# Reshaping a minibinder against a Brevibacterium isochorismatase-like protein

The starting design is a 66-residue minibinder that rests two of its three helices and a loop against an isochorismatase-like domain-containing protein from Brevibacterium.

Target sequence: MDALLLVDTTREHLPSPAPQPLIDLVDRARGVGGVIVHVADRSVDDVADAADASGATDAVDEADAAGAADTDAADDADVQPQIDSVVGTTTDELVLVSAVPDAFEGVDDLAEGLDDLGVDRIIIAGSNARGALLESAAAALAIGFELTVVRDGIGEPGEWVEELEAAGAVVKSGADVWLKM

Starting binder: RRRALERFARFLLRNIREGRIYYNFPLPEDFDEDEFIREFFRRNGREFNPRVFLRRFFFLLRRARR

Modelled complex:
Amino acid sequence: MDALLLVDTTREHLPSPAPQPLIDLVDRARGVGGVIVHVADRSVDDVADAADASGATDAVDEADAAGAADTDAADDADVQPQIDSVVGTTTDELVLVSAVPDAFEGVDDLAEGLDDLGVDRIIIAGSNARGALLESAAAALAIGFELTVVRDGIGEPGEWVEELEAAGAVVKSGADVWLKM
Amino acid sequence: RRRALERFARFLLRNIREGRIYYNFPLPEDFDEDEFIREFFRRNGREFNPRVFLRRFFFLLRRARR
């Protein structure tokens, strides 16, 4: 099955609104129940800690006061965003925090975890502004995943996309990508 | 099969504890992973759909925080 790997799909690294092909791809992936994995170098809590003494906790601690609802939908509505995503996150998606650009290095056993889910192809999109999309894509190929690069889902594509294709990646537009379950 | 999903559940918990998979609340220091995993599979044990697995996993994890 396929996993959609969204690298640095944050307001820092992509325009808001995101490119329409990326939005449409994410919507389709969510519709079919595909594995969606977000990668960032830090969470919104980490940014808040760097700026001040955890000001975000004062703003979001109201969840217990507002959490009278007992349904799963109400619980999901109370969960704060983990990253500043231009396509959002949901509670059935993974949010990875990787201190290094290569997500397969930064997250322990990520390749094994995806293999345990039955993932054999990675579909990758987002931003290479910090080099993370290229390094993670190259690592995925070296590990043995099939890799599809979504060219029009990348903020600033460059010659590095052709380098990935020469290394064995498939390059497609978002409209031509269909996630297998 | 179920052993693969159990390995995946341990992968999730390990990386959540170490801050590499983010979910709004940290695990308690005395969090019993083996007990959580047993309870998760007791409640949900036949589900293989990855989206439903992740949703139910994080739902139960949120309850474990109290």

On the binder's first helix, F8 and F11 lie against the target's stretch from V107 to L117, while R7 and R14 pair with aspartates there. In the following loop, R20 and Y22 make backbone hydrogen bonds with target strand residues V97 and V95. The third helix sets P50 against the target's M1 and V35, and R51, L54, R55 and F58 around its D92 and L94.

Every structure and outcome here is a prediction, with no affinity measurements behind it. Each variant is built on, and compared with, the best design so far, called the template. Changed residues are always the binder's.

## R7F, N24L and F58Y

R7 forms a salt bridge with target D116, N24 skims the target near Q80, and F58 rests on target L94. Predicted affinity is lower with these changes, so they are dropped. F7 only brushes D116, L24 stays peripheral, and Y58 makes faint contact with L94. Losing both a charge pair and a snug hydrophobic contact probably accounts for the decline.

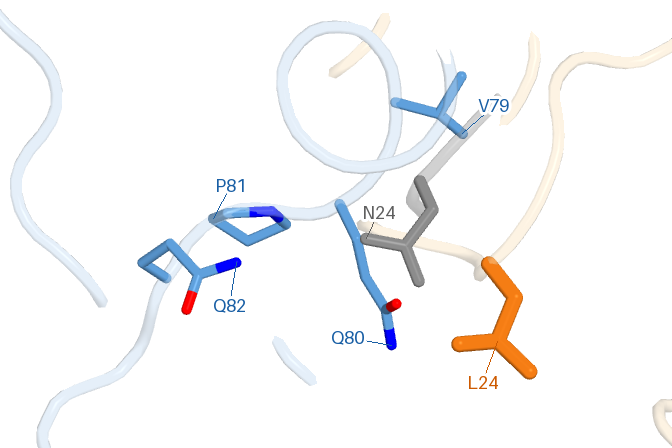
N24L beside target V79, Q80, P81 and Q82, with the old side chain gray, the new one orange and target residues blue. Here and below, any dashes link polar atoms that lie close in one sampled model; the text counts only contacts that most of the models share.

## A4I, N15Q and P50L

A4 sits against target D116, N15 hydrogen-bonds to the backbone of target D108, and P50 meets target M1 and V35. This set is expected to reduce affinity sharply and is discarded. The binder cannot be placed reliably, leaving no new contacts to inspect. All three replacements are larger, so crowding is one possibility.

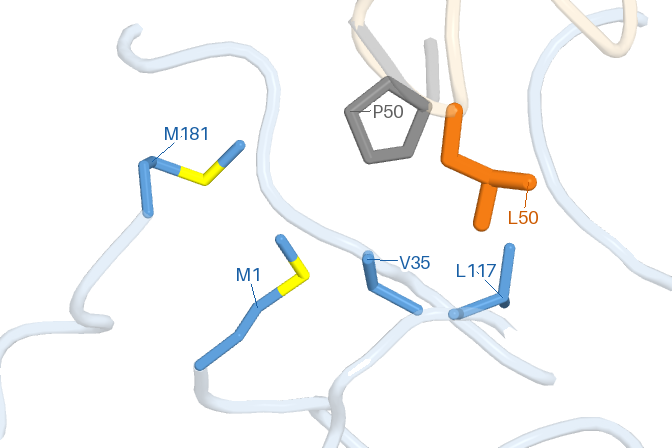
P50L with target M1, V35, L117 and M181.

## L5I, Y22Q and R62L

L5 and R62 only graze the target. Y22 lies against target S43, Q82 and V95, and also hydrogen-bonds to D45. The modelled interface deteriorates, and the template stands. Q22 keeps its packing and backbone bond with V95 but loses the other partners, while I5 and L62 make no lasting contact. The missing tyrosine side chain is the likeliest cause.

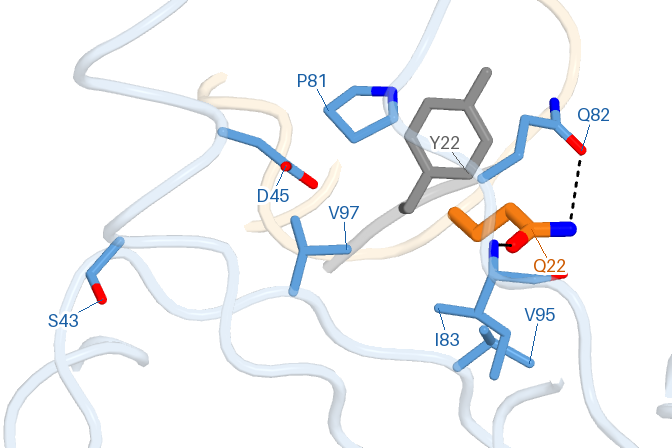
Y22Q among target S43, D45, Q82 and V95.

## R20V, I21E and R51M

R20 pairs with target D108 and touches V107, and I21 covers target L96. R51 pairs with target D92 and bonds to the backbone of R30. Predicted affinity is far lower, and none of the changes is kept. No dependable binding arrangement emerges. Removing two positive charges and adding a negative one beside a leucine plausibly suits this acidic target poorly.

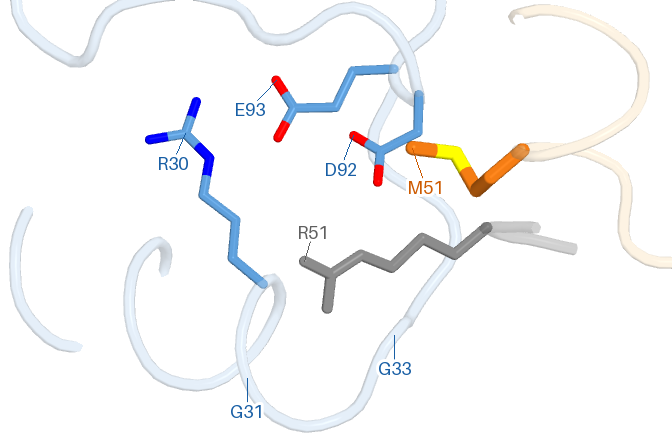
R51M near target R30, G33 and D92, with the variant laid onto the earlier design's pose.

## F8R and Y23I

F8 lies over target G113 and L117, whereas Y23 has no regular partner on the target. The modelled interface deteriorates badly, so the starting design remains the template. The variant's position is uncertain. Glycine leaves room for a flat ring to approach a helix closely, and a charged arginine may fill that spot poorly, though this pair cannot separate the two changes.

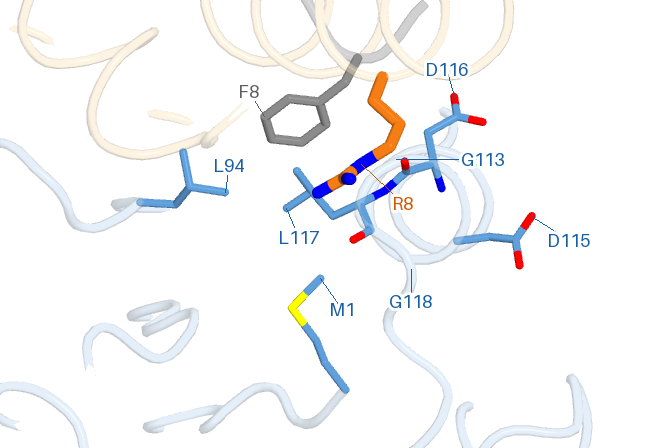
F8R near target L94, G113 and L117, with the variant overlaid on the earlier design's pose.

## I21V, P50L and R55S

I21 touches target L96, P50 sits on target M1 and V35, and R55 forms a salt bridge with target D92. Together the changes are expected to reduce affinity, and they are set aside. The binder shifts, with L50 now meeting V35 and L117. V21 hardly reaches L96, S55 loses D92, and binder F58 leaves target L94. Several small packing losses may be adding up.

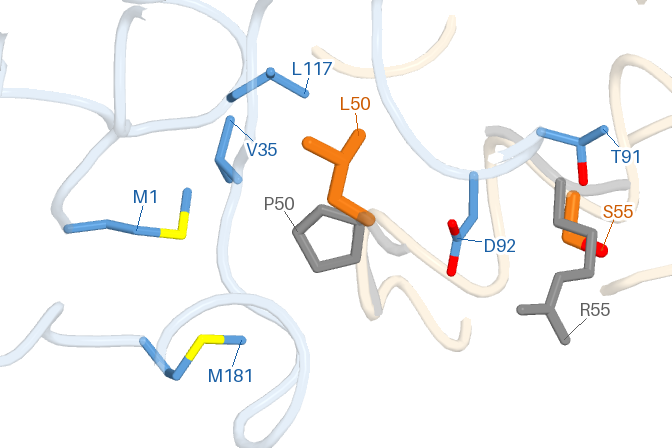
P50L and R55S with target M1, V35, D92 and L117.

## E18K and I21V

E18 holds a negative charge close to target D108, and I21 leans on target L96. Predicted affinity is about the same, so the template is retained. K18 gains a salt bridge with D108, but the binder moves and its R14 and R20 lose theirs to that residue. V21 makes only light contact. The new pairing seems to replace existing ones, with little net benefit.

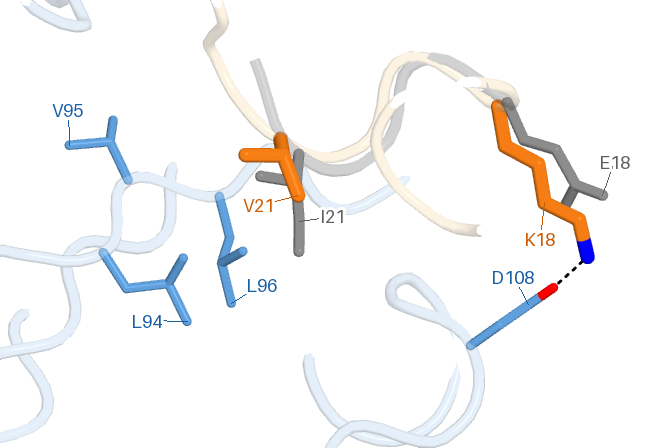
I21V and E18K near target L96 and D108, with the old binder laid onto the new pose.

## F59L and R63E

Both positions face target D75, which F59 brushes and R63 holds in a salt bridge. The modelled interface fares much as before, and the changes are not adopted. Neither new residue keeps a stable target contact, and binder R14 loses its bridge to target D108. Since even a charge reversal is tolerated, the D75 pairing probably contributes little.

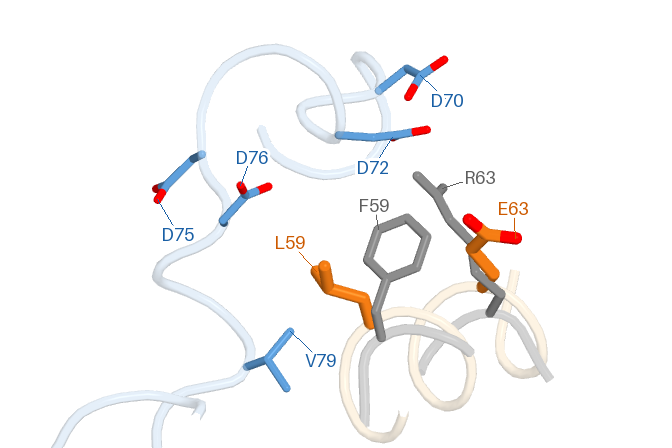
F59L and R63E near target D72, D75 and D76.

## E18R, E35R and L54I

E18 sits near the like-charged target D108, E35 is off the interface on the second helix, and L54 contacts target D92 and L94. This combination is expected to enhance affinity and becomes the template.

R18 takes over the D108 salt bridge from binder R14 and R20, while I54 keeps the leucine's partners. As the binder resettles, its F8 reaches target L94 and its F58 slips off. Lysine made a similar bridge without a net gain, so the benefit may also involve repacking or a more positive overall charge.

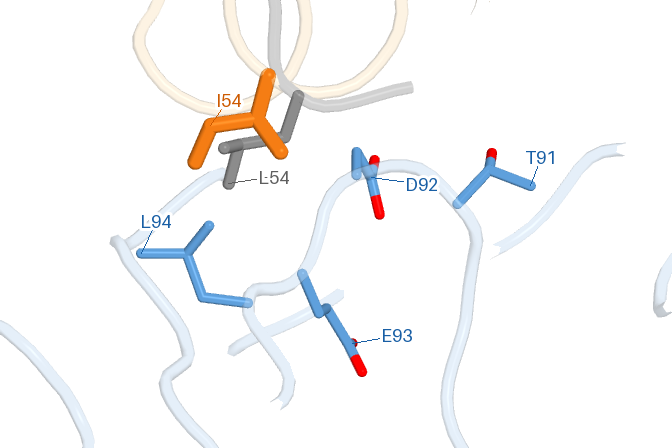
L54I against target T91, D92, E93 and L94.

## E29P, R55A and R62A

In the new template, E29 makes no lasting target contact, R55 rests on target T91 and D92, and R62 pairs with target D78. Predicted affinity is essentially unchanged, and the template stays. A55 still touches D92, while P29 and A62 are free of the target. Neither long arginine side chain appears essential.

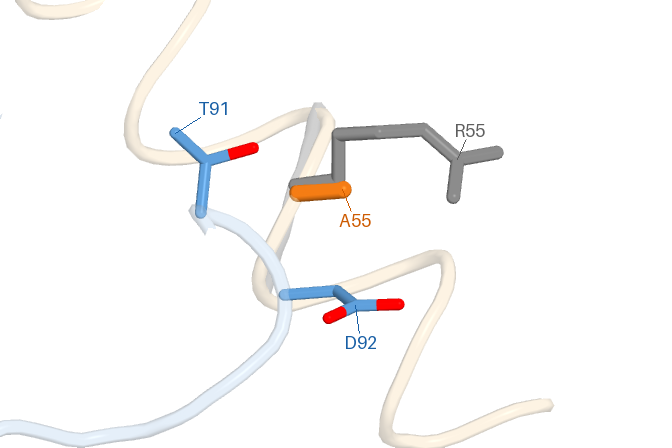
R55A beside target T91 and D92.

## R14N, R51Q and R62P

R14, R51 and R62 form salt bridges with target D109, D92 and D78, respectively. R51 also hydrogen-bonds to the target backbone at A29 and R30. The modelled interface deteriorates, so the arginines stay. In a shifted pose, Q51 retains only its contact with target G33, and N14 and P62 disengage. Because R62 was removed before without evident cost, the losses at 14 and 51 are likelier causes, although proline could also disturb the third helix.

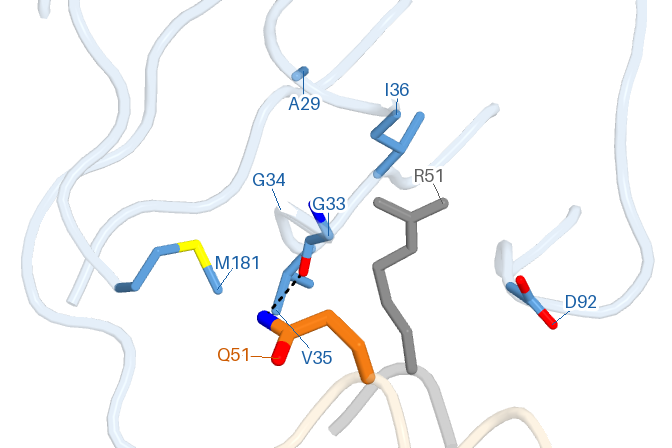
R51Q near target A29, G33, G34 and D92.

## Y23I and F48P

Both residues lie in loops, with Y23 glancing off target Q80 and P81, and F48 lacking a consistent target contact. Predicted affinity is higher, and both changes enter the template.

I23 stays clear of the target and P48 just reaches target M181. The binder shifts so that its F58 regains target L94 and its R1 bonds to the backbone of target L117, while R62 loses its salt bridge. The new side chains' own contacts do not explain the gain, which may come from loop shape. The result also points toward F8R as the problem when Y23I was tried earlier.

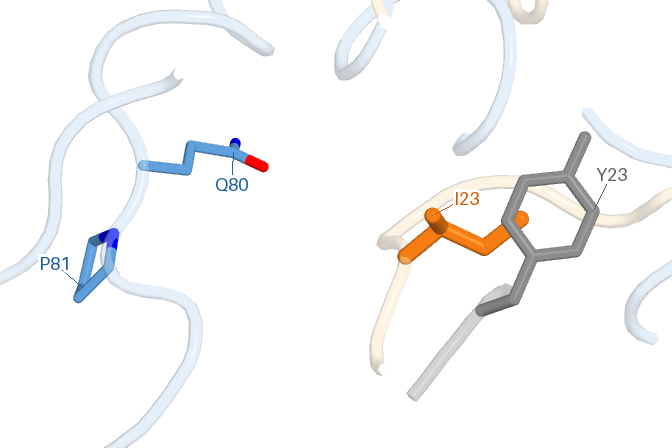
Y23I next to target Q80 and P81.

## F41M, R55A and R65A

F41 and R65 have no stable target partners, while R55 lies against target T91 and D92. The modelled interface improves, and all three changes are carried forward. A55 keeps the D92 contact, and M41 and A65 remain off the interface. The contacts offer no clear explanation. R55A also appeared in a neutral variant, so it cannot be given the credit alone.

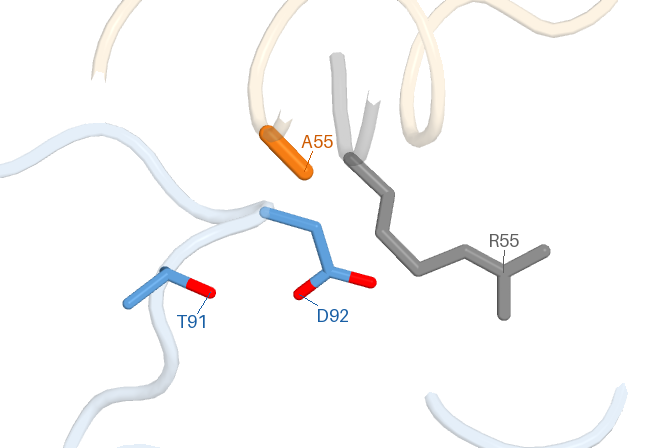
R55A with target T91 and D92.

## F8Y, A55R and F59L

F8 nestles among target L94, G113 and L117, A55 touches target D92, and F59 does not engage the target. These changes are expected to reduce affinity greatly and are not kept. Y8 holds G113 and L117 but loses L94, R55 touches D92, and L59 stays unengaged. Earlier templates carried R55, and F59L was tolerated before, which casts suspicion on F8Y. Its hydroxyl may be costly to bury in this nonpolar site.

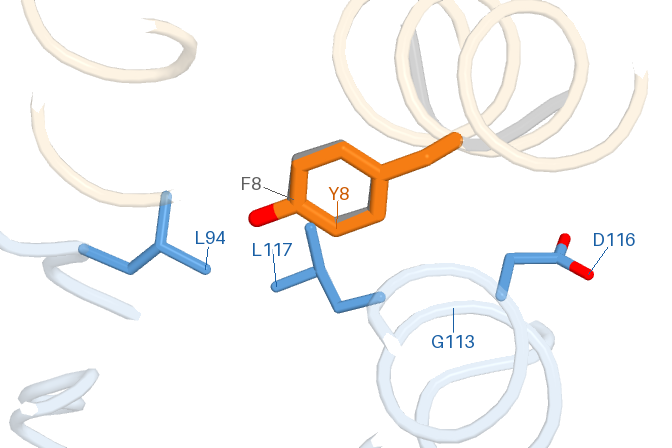
F8Y among target L94, G113, D116 and L117.

## L5S, F8L and P50L

L5 lightly touches target D116 and L117, F8 spans target L94, G113 and L117, and P50 fits against target M1, V35 and M181. Predicted affinity is much lower, leaving the template as it is. There is no trustworthy pose to examine. Leucine may mimic neither the flat ring at 8 nor the compact proline at 50, and serine could weaken the first helix.

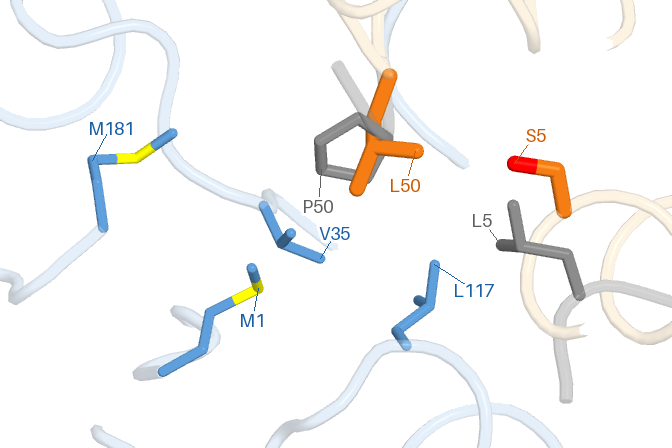
P50L and L5S with target M1, V35, L117 and M181.

## P26M, N49H and P50Y

P26 lies in a loop off the interface, N49 grazes target M181, and P50 contacts target M1, V35 and M181. The modelled interface deteriorates severely, and the variant is dropped. Its placement is too uncertain to assign contacts. Tyrosine may be too bulky at 50, and removing two prolines may loosen the binder's backbone.

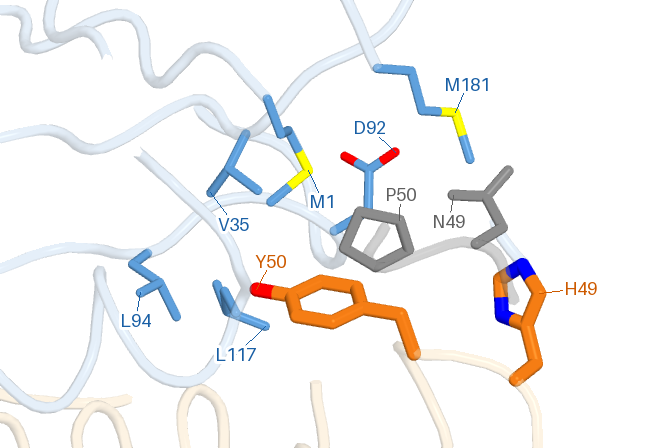
P50Y and N49H near target M1, V35 and M181, with the variant laid onto the earlier design's pose.

## The resulting design

The best design overall is the one formed by adding F41M, R55A and R65A to the earlier E18R, E35R, L54I, Y23I and F48P. Its predicted affinity is far higher than the starting design's, and its interface is modelled with confidence.

Final binder: RRRALERFARFLLRNIRRGRIYINFPLPEDFDEDRFIREFMRRNGREPNPRVFIARFFFLLRRAAR

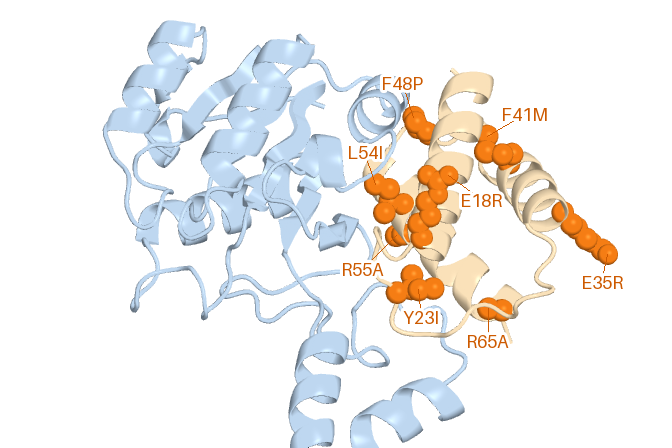
The whole final complex, with the target pale blue, the binder pale orange and side chains that differ from the start as orange spheres.

## What this target wants from a binder

The predictions favor a nonpolar center, with binder F8 and F11 over the target helix around G113, and F8, L12, I54 and F58 gathered on target L94. Along the target strand, they favor backbone bonds from binder positions 20 and 22, a hydrophobic residue at 21 and tyrosine at 22. Compact proline appears to suit position 50.

Around that center, the models favor positive and hydrogen-bonding side chains. Binder R7, R14 and R18 pair with target D116, D109 and D108, while N15 and R51 bond to the target backbone. Alanine suffices at 55, and salt bridges from 62 and 63 look dispensable.

The predictions argue against replacing F8, enlarging P50, giving up the Y22 ring or removing R51. Every variant that does one of these has lower predicted affinity, although each carries other changes too, so the role of any single position remains an inference.